The target is an N-acetylmuramoyl-L-alanine amidase from Enterococcus thailandicus: MVKIINNSVCRGVAGKRVGNVKGVVIHNTWTNTTAEQEMNRLACMSAKQLEAGFAHYYADENTIVRTEDTFNRAWHVANTDGNNSYIGYEVRGNRETPKAVFLQAEQNIFWQAAQDLRFYGLPVNR

The starting binder is a nanobody, numbered sequentially along its chain: QVQLQESGGGLVQAGGSLRLSCAASGSISSIDAVGWYRQAPGKQREFVAISYDGRTNYAGSVKGRFTISRDNAKNTVYLQMNSLEPEDTAVYYCNVYRNDNDYWGQGTQVTVSA

Predicted complex (target, then binder):
């Protein structure tokens, strides 16, 4: 059973969305850090440091962490529409990450994304 | 397995209000997604409202007029519908999403006359 942590450590620094959620964007962290390590890192960052980027969610094979309320923006992509209209997810994984660990983390994030799409009344792709 | 039964539908004049109820046969917990959907004749079923993890969301066409609530102790989901418009006419369905399964009620008819 995956562990779920909802902790808005990014503190709404990117502000409220303008308009509606249109979908989801899923990326790798390109790191071998756990979801809780990502949460702890973000919790220690100033508002200025957070401008370098953060997602709404981070996941590993055991844990899904929501680090920012999905009603707020995140700085998860390099364009205004993506940050304003999409929910951002980061999956644990780099070359050091065992394949089984990455695949489980990916499944956890797909499950979370499906829940969020349902919450926003959007079609859920499988 | 969850069985759902909607009630509270009926005929109402435009500008009126209705409160829909959805009784669940089993326990509803905070981690279950509960919601309301509607289907007008000749249209696809569309999202109306959802309650999940202490948060709520609404279709744009009903924001500010409809309110979803849930009473987990009574295993009941509600939809308060205010300022009803003829375009709100539809069969309204209660939904519970649990463990990757959707459970649906049979629906209750809401008809809004001009």
């Amino acid at each position: 059973m995956v562990k779920i942590i909802n902790n808005s450590v990014c503190r709404g620094v990117a502000g409220k969305r303008v308009g509606n959620v249109k979908g989801v964007v899923i990326h790798n962290t390109w790191t071998n850090t756990t979801a809780e390590q990502e949460m702890n890192r973000l919790a220690c960052m100033s508002a200025k440091q957070l401008e370098a980027g953060f997602a709404h969610y981070y996941a590993d094979e055991n844990t899904i962490v929501r680090t920012e309320d999905t009603f707020n923006r995140a700085w998860h992509v390099a364009n205004t529409d993506g940050n304003n209209s999409y929910i951002g997810y980061e999956v644990r994984g780099n070359r050091e990450t065992p394949k089984a660990v990455f695949l489980q983390a990916e499944q956890n994030i797909f499950w979370q994304a499906a829940q969020d799409l349902r919450f926003y009344g959007l079609p859920v792709n499988r | 397995q969850v069985q759902l039964q909607e009630s509270g539908g009926g005929l109402v004049q435009a500008g009126g209000s209705l409160r829909l109820s959805c009784a669940a046969s089993g326990s509803i917990s905070s981690i279950d997604a509960v919601g309301w959907y509607r289907q007008a004749p000749g249209k696809q079923r569309e999202f109306v409202a959802i309650s999940y993890d202490g948060r709520t969301n609404y279709a744009g066409s009903v924001k500010g007029r409809f309110t979803i609530s849930r009473d987990n102790a009574k295993n009941t989901v509600y939809l308060q519908m205010n300022s009803l418009e003829p375009e709100d006419t539809a069969v309204y369905y209660c939904n519970v999403y649990r463990n990757d399964n959707d459970y649906w009620g049979q629906g209750t008819q809401v008809t809004v006359s001009a």

The site centers on a target helix carrying Trp111, Gln115, Arg118, Phe119 and Tyr120, beside a polar patch of Asn6, Arg66, Asp69 and Thr70. The nanobody meets it mainly through CDR2 and CDR3. All structures and binding effects here are computed, not measured, and may be mistaken.

The first variant changes binder isoleucine 50 to threonine and asparagine 57 to valine, both in CDR2. Ile50 rests on target Arg118 and Phe119; Asn57 touches target Phe119 and Tyr120 and hydrogen-bonds to the Phe119 backbone. The pair scores below the start. No reliable binding pose emerges, so the cause is unclear.

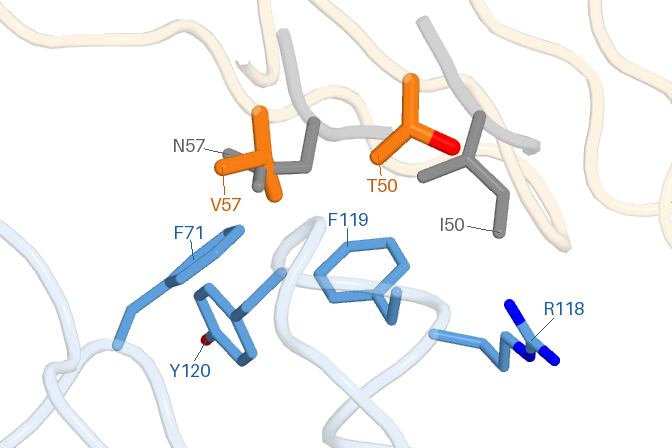
Isoleucine 50 to threonine and asparagine 57 to valine (old side chains gray, new orange), with target Phe71, Arg118, Phe119 and Tyr120 (blue). Dashes in these pictures mark polar contacts in a single prediction; the text counts only contacts that most of the models share.

Next, asparagine 57 to tyrosine accompanies aspartate 102 to tyrosine. Asn57 holds that backbone bond, and Asp102 in CDR3 forms a salt bridge with target Arg118. The predicted effect is negative, and the pose uncertain. Losing the charge pair may contribute.

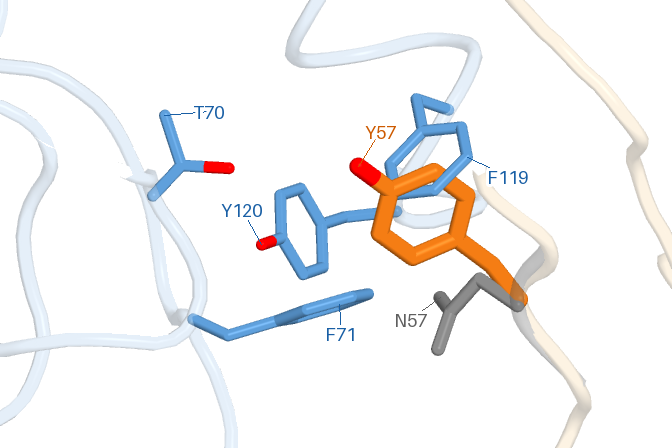
Asparagine 57 to tyrosine, overlaid on the earlier pose, near target Phe71, Phe119 and Tyr120.

Aspartate 53 to asparagine comes with tyrosine 97 to lysine. Asp53 in CDR2 bonds to target Asn6 and pairs with Arg66; Tyr97 in CDR3 lies against target Gln115 and Arg118. The calculation disfavors this variant and cannot place it reliably. Neutralizing the acid or bringing a positive charge near Arg118 could be responsible.

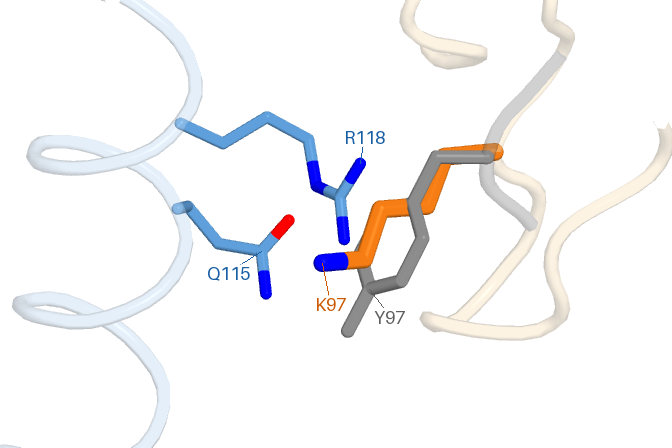
Tyrosine 97 to lysine, overlaid on the earlier pose, near target Gln115 and Arg118.

Tyrosine 52 to arginine replaces a CDR2 ring resting on target Gln115. It is predicted to destabilize the complex. The pose is unresolved, but a flexible, charged chain may substitute poorly for a flat ring.

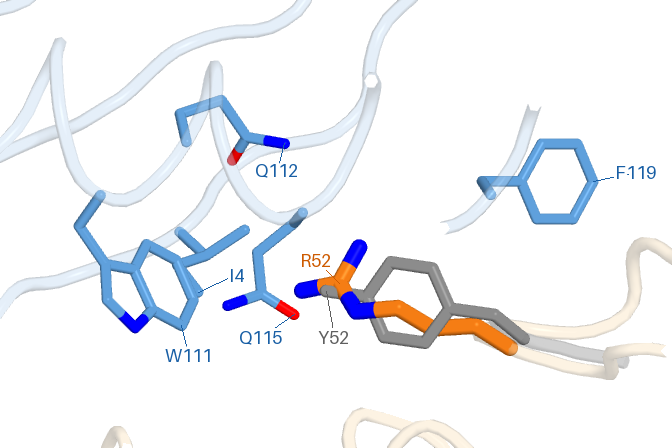
Tyrosine 52 to arginine, near target Gln112, Gln115 and Phe119.

Isoleucine 50 to threonine now joins tyrosine 97 to phenylalanine. Between them, the old residues cover target Gln115, Arg118 and Phe119. This variant scores far above the start, and both edits carry forward. Thr50 keeps contact with Phe119 and hydrogen-bonds to its backbone, while Phe97 lies against target Ala114, Gln115, Arg118 and Val124. Elsewhere, the binder's Ile31 backbone bonds to Gln115, its Ala33 meets Arg118, and its Tyr52 bonds to target Gln112. A hydroxyl probably suits the exposed backbone, and a plain ring the nonpolar patch, though neither edit is isolated.

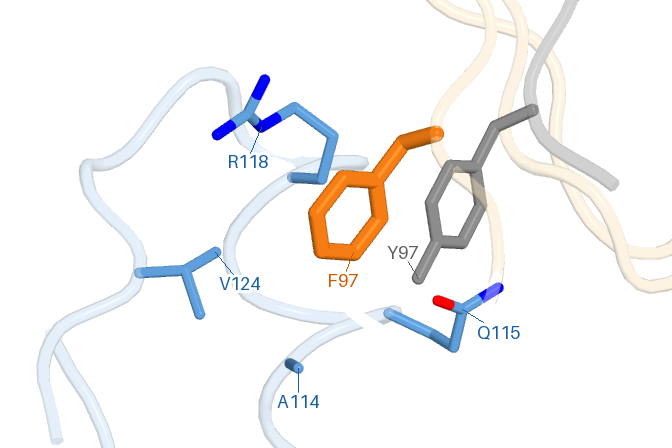
Tyrosine 97 to phenylalanine, near target Ala114, Gln115, Arg118 and Val124.

Isoleucine 31 to leucine is paired with asparagine 57 to valine. Ile31 in CDR1 touches target Trp111 besides bonding to Gln115, and Asn57 still bonds to target Phe119. The predicted effect is strongly negative. Without a dependable pose, contacts cannot explain it.

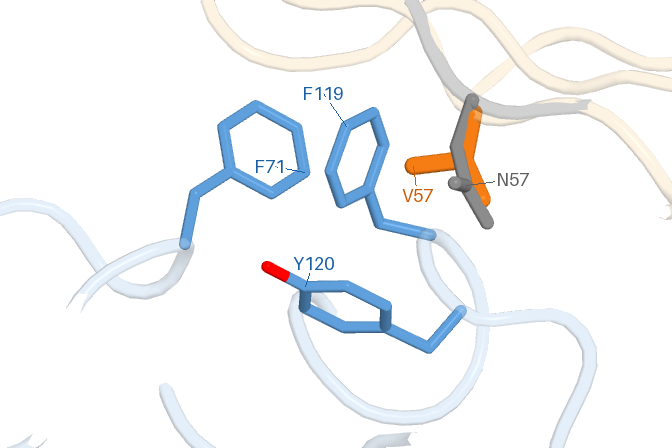
Asparagine 57 to valine, overlaid on the earlier pose, near target Phe71, Phe119 and Tyr120.

Another variant combines arginine 55 to asparagine with phenylalanine 97 to threonine. Arg55 in CDR2 bonds to target Thr70, pairs with Asp116 and leans on Phe119, close to the like-charged Arg66. Binder Phe97 covers the Ala114 and Val124 patch. The result falls far below the best design so far, with no settled pose. Both replacements may be too short to keep these contacts.

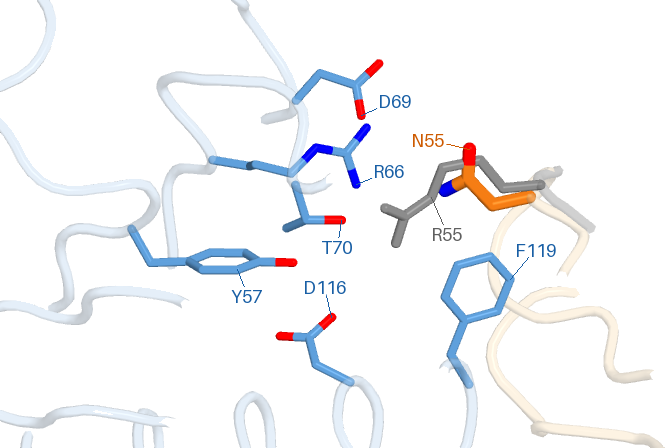
Arginine 55 to asparagine, overlaid on the earlier pose, near target Arg66, Thr70, Asp116 and Phe119.

Arginine 55 to proline alters the same partner of target Thr70 and Asp116 by itself. It is strongly disfavored, and its placement is uncertain. Proline cannot supply arginine's polar contacts and may also distort the loop.

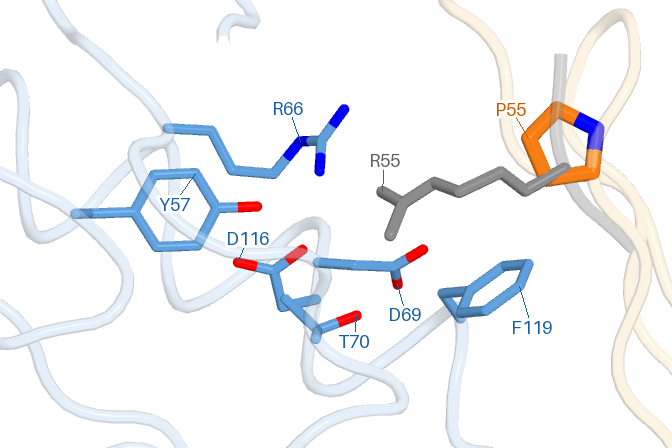
Arginine 55 to proline, near target Thr70, Asp116 and Phe119.

Asparagine 57 to valine is tried alone, at the contact with target Phe119 and Tyr120. It is predicted to destabilize the complex greatly, leaving no trustworthy pose. In this background, the hydrogen bond to the Phe119 backbone may be hard to spare.

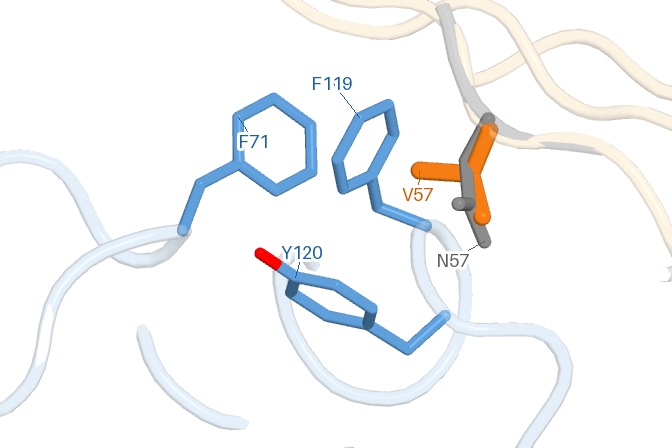
Asparagine 57 to valine, superposed on the earlier pose, beside target Phe71, Phe119 and Tyr120.

Arginine 55 to glutamate and phenylalanine 97 to threonine alter the contacts around target Asp116 and Val124, respectively. The variant scores far below the best design so far. Its pose is unclear, but glutamate may repel target Asp116 and Asp69, and threonine offers less packing surface.

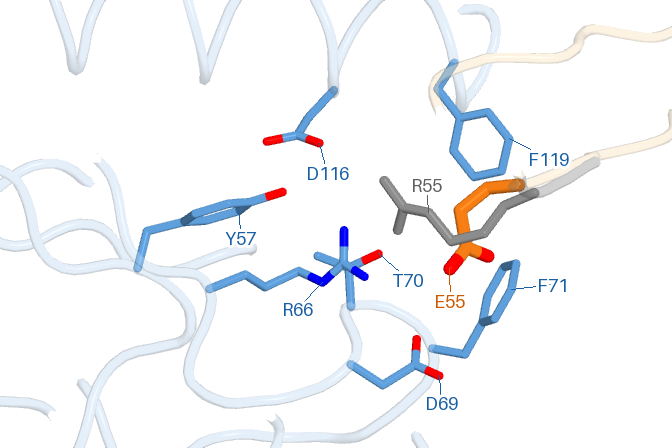
Arginine 55 to glutamate, overlaid on the earlier pose, near target Arg66, Asp69 and Asp116.

Alanine 33 to valine enlarges a CDR1 residue touching target Arg118. The predicted effect is positive, and the edit is kept. Val33 reaches target Gln115 and Phe119 as well, so its added methyl groups probably fill space against the helix.

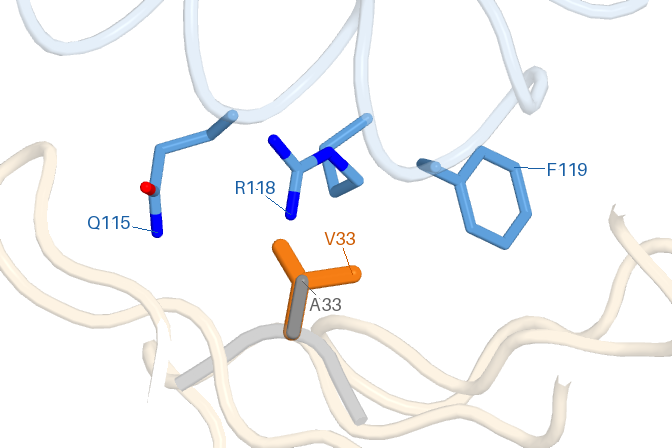
Alanine 33 to valine, near target Gln115, Arg118 and Phe119.

Threonine 56 to phenylalanine comes with aspartate 102 to glutamate. Thr56 in CDR2 grazes target Phe71 and Phe119; Asp102 pairs with target Arg118. The predicted effect is about neutral, and neither edit is kept. Phe56 remains peripheral and Glu102 preserves the salt bridge. Binder Tyr37 and Asn95 gain hydrogen bonds to Arg118, without evident benefit.

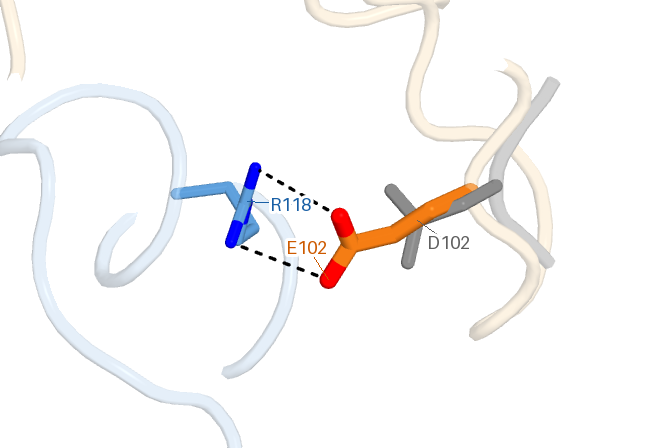
Aspartate 102 to glutamate, near target Arg118.

Tyrosine 52 to glutamine accompanies asparagine 99 to threonine. Tyr52 bonds to target Gln112 and covers Gln115 and Phe119; Asn99 in CDR3 bonds to target Trp111. The calculation disfavors the pair. Gln52 retains only Phe119, Thr99 merely brushes Trp111 and Gln115, and binder Asp53 loses target Asn6 and Arg66. The ring may help position its neighbor.

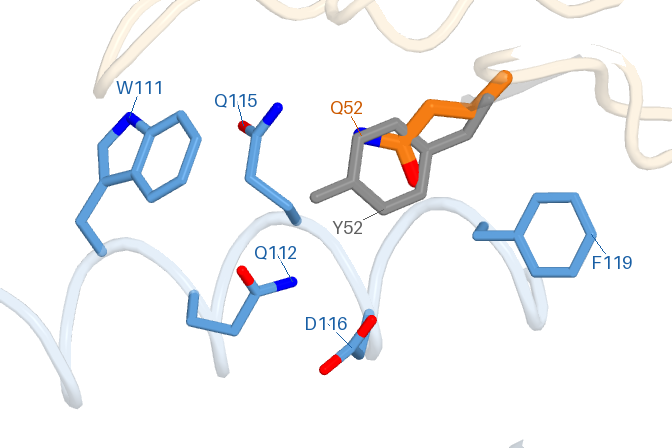
Tyrosine 52 to glutamine, near target Gln112, Gln115 and Phe119.

Phenylalanine 97 to proline replaces the ring against target Ala114, Gln115, Arg118 and Val124. It scores below the best design so far. Pro97 reaches only Arg118, and binder Asn99 loses its bond to target Trp111. Reduced packing and an altered loop shape are plausible causes.

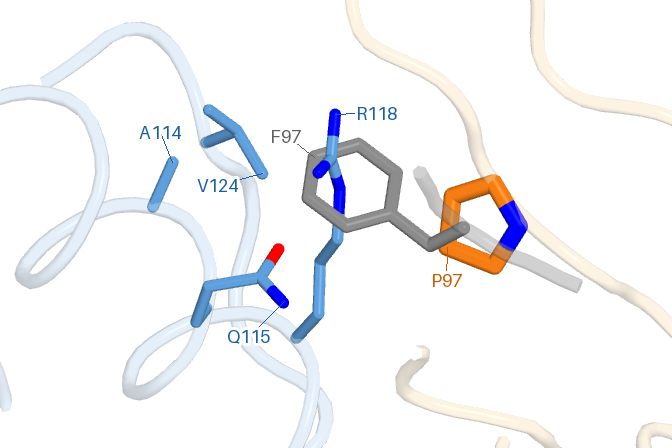
Phenylalanine 97 to proline, near target Ala114, Gln115, Arg118 and Val124.

Asparagine 57 to valine is combined with phenylalanine 97 to tryptophan. Asn57 bonds to the target's Phe119 backbone, and Phe97 covers the patch just described. The pair is predicted to stabilize the complex and carries forward. Val57 gives up the bond but touches target Phe71, Phe119 and Tyr120. Trp97 keeps the ring contacts and bonds to target Gln115, while binder Tyr37 and Asn95 bond to target Arg118. Since valine alone was strongly disfavored earlier, its fit probably depends on Trp97, Val33 or both.

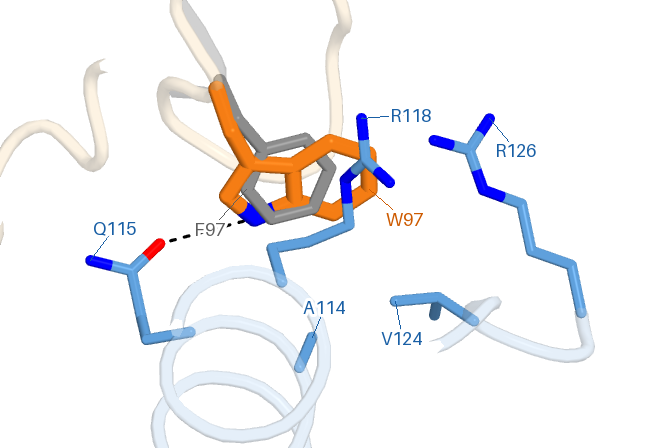
Phenylalanine 97 to tryptophan, near target Ala114, Gln115, Arg118 and Val124.

Aspartate 100 to glutamate lengthens a CDR3 residue that now only skims target Trp111 and Ala114. It scores about level with the best design so far and is not kept. Glu100 makes a backbone hydrogen bond with target Arg126, perhaps too exposed to add much.

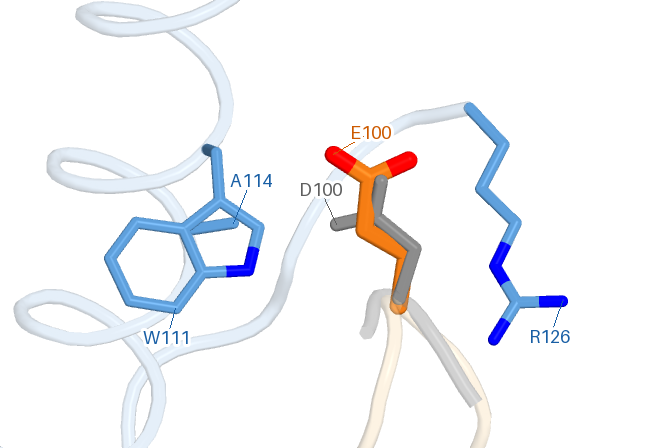
Aspartate 100 to glutamate, near target Trp111, Ala114 and Arg126.

Tyrosine 52 to asparagine joins arginine 55 to leucine. Tyr52 contacts target Gln112, Gln115 and Phe119; Arg55 now pairs with target Asp69, bonds to Thr70 and lies on Phe71 and Phe119. The predicted effect is negative. Both replacements touch only Phe119, binder Asp53 loses both partners, and Trp97 loses its bond to Gln115. The shorter side chains seem unable to sustain the polar network.

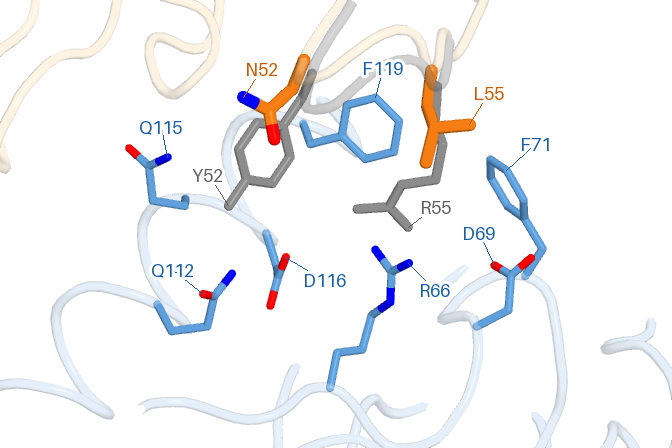
Tyrosine 52 to asparagine and arginine 55 to leucine, near target Asp69, Gln112, Gln115 and Phe119.

Aspartate 102 to lysine reverses the charge paired with target Arg118. The calculation strongly disfavors it. Lys102 finds no lasting partner, binder Tyr37 and Asn95 release Arg118, and Val33 loses target Phe119. Binder Asp100 pairs with Arg118 instead, suggesting that the arginine shifts away from the lysine.

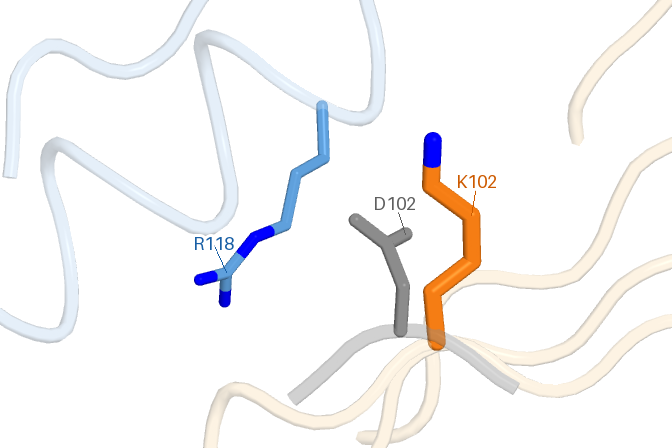
Aspartate 102 to lysine, near target Arg118.

The best design overall carries Val33, Thr50, Val57 and Trp97, and is predicted to form a far more stable complex than the start: QVQLQESGGGLVQAGGSLRLSCAASGSISSIDVVGWYRQAPGKQREFVATSYDGRTVYAGSVKGRFTISRDNAKNTVYLQMNSLEPEDTAVYYCNVWRNDNDYWGQGTQVTVSA

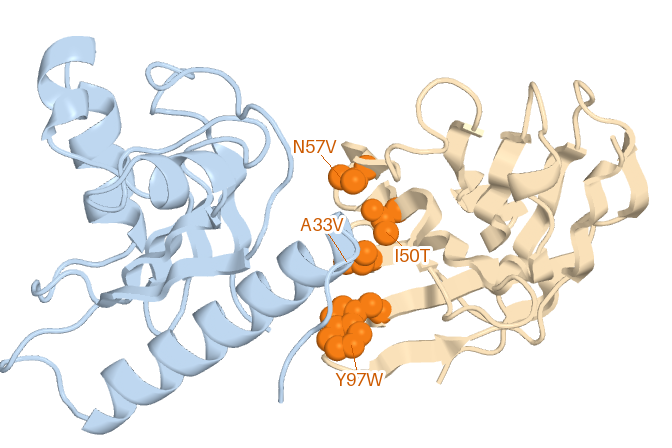
The final complex, target pale blue and binder pale orange, with side chains that differ from the start as orange spheres.

The predictions favor a binder that surrounds target Gln115, Arg118 and Phe119. Around Arg118, they prefer an acid at binder position 102, valine over alanine at 33, and phenylalanine or tryptophan at 97, with Tyr37 and Asn95 supplying hydrogen bonds. At Phe119, the favored combinations use a small hydroxyl side chain at 50 and asparagine at 57, with valine there accepted only alongside Val33 and Trp97. Binder Tyr52, Asp53 and Arg55 provide a ring, an acid and a long basic chain for the polar flank, while Ile31 and Asn99 meet target Trp111.

The calculations argue against a positive charge at 102, arginine at 52, and proline at 55 or 97. Combinations that shorten 52, 55 or 97, or neutralize 53, are also disfavored. The edits tried at the rim, at 56 and 100, show no predicted gain.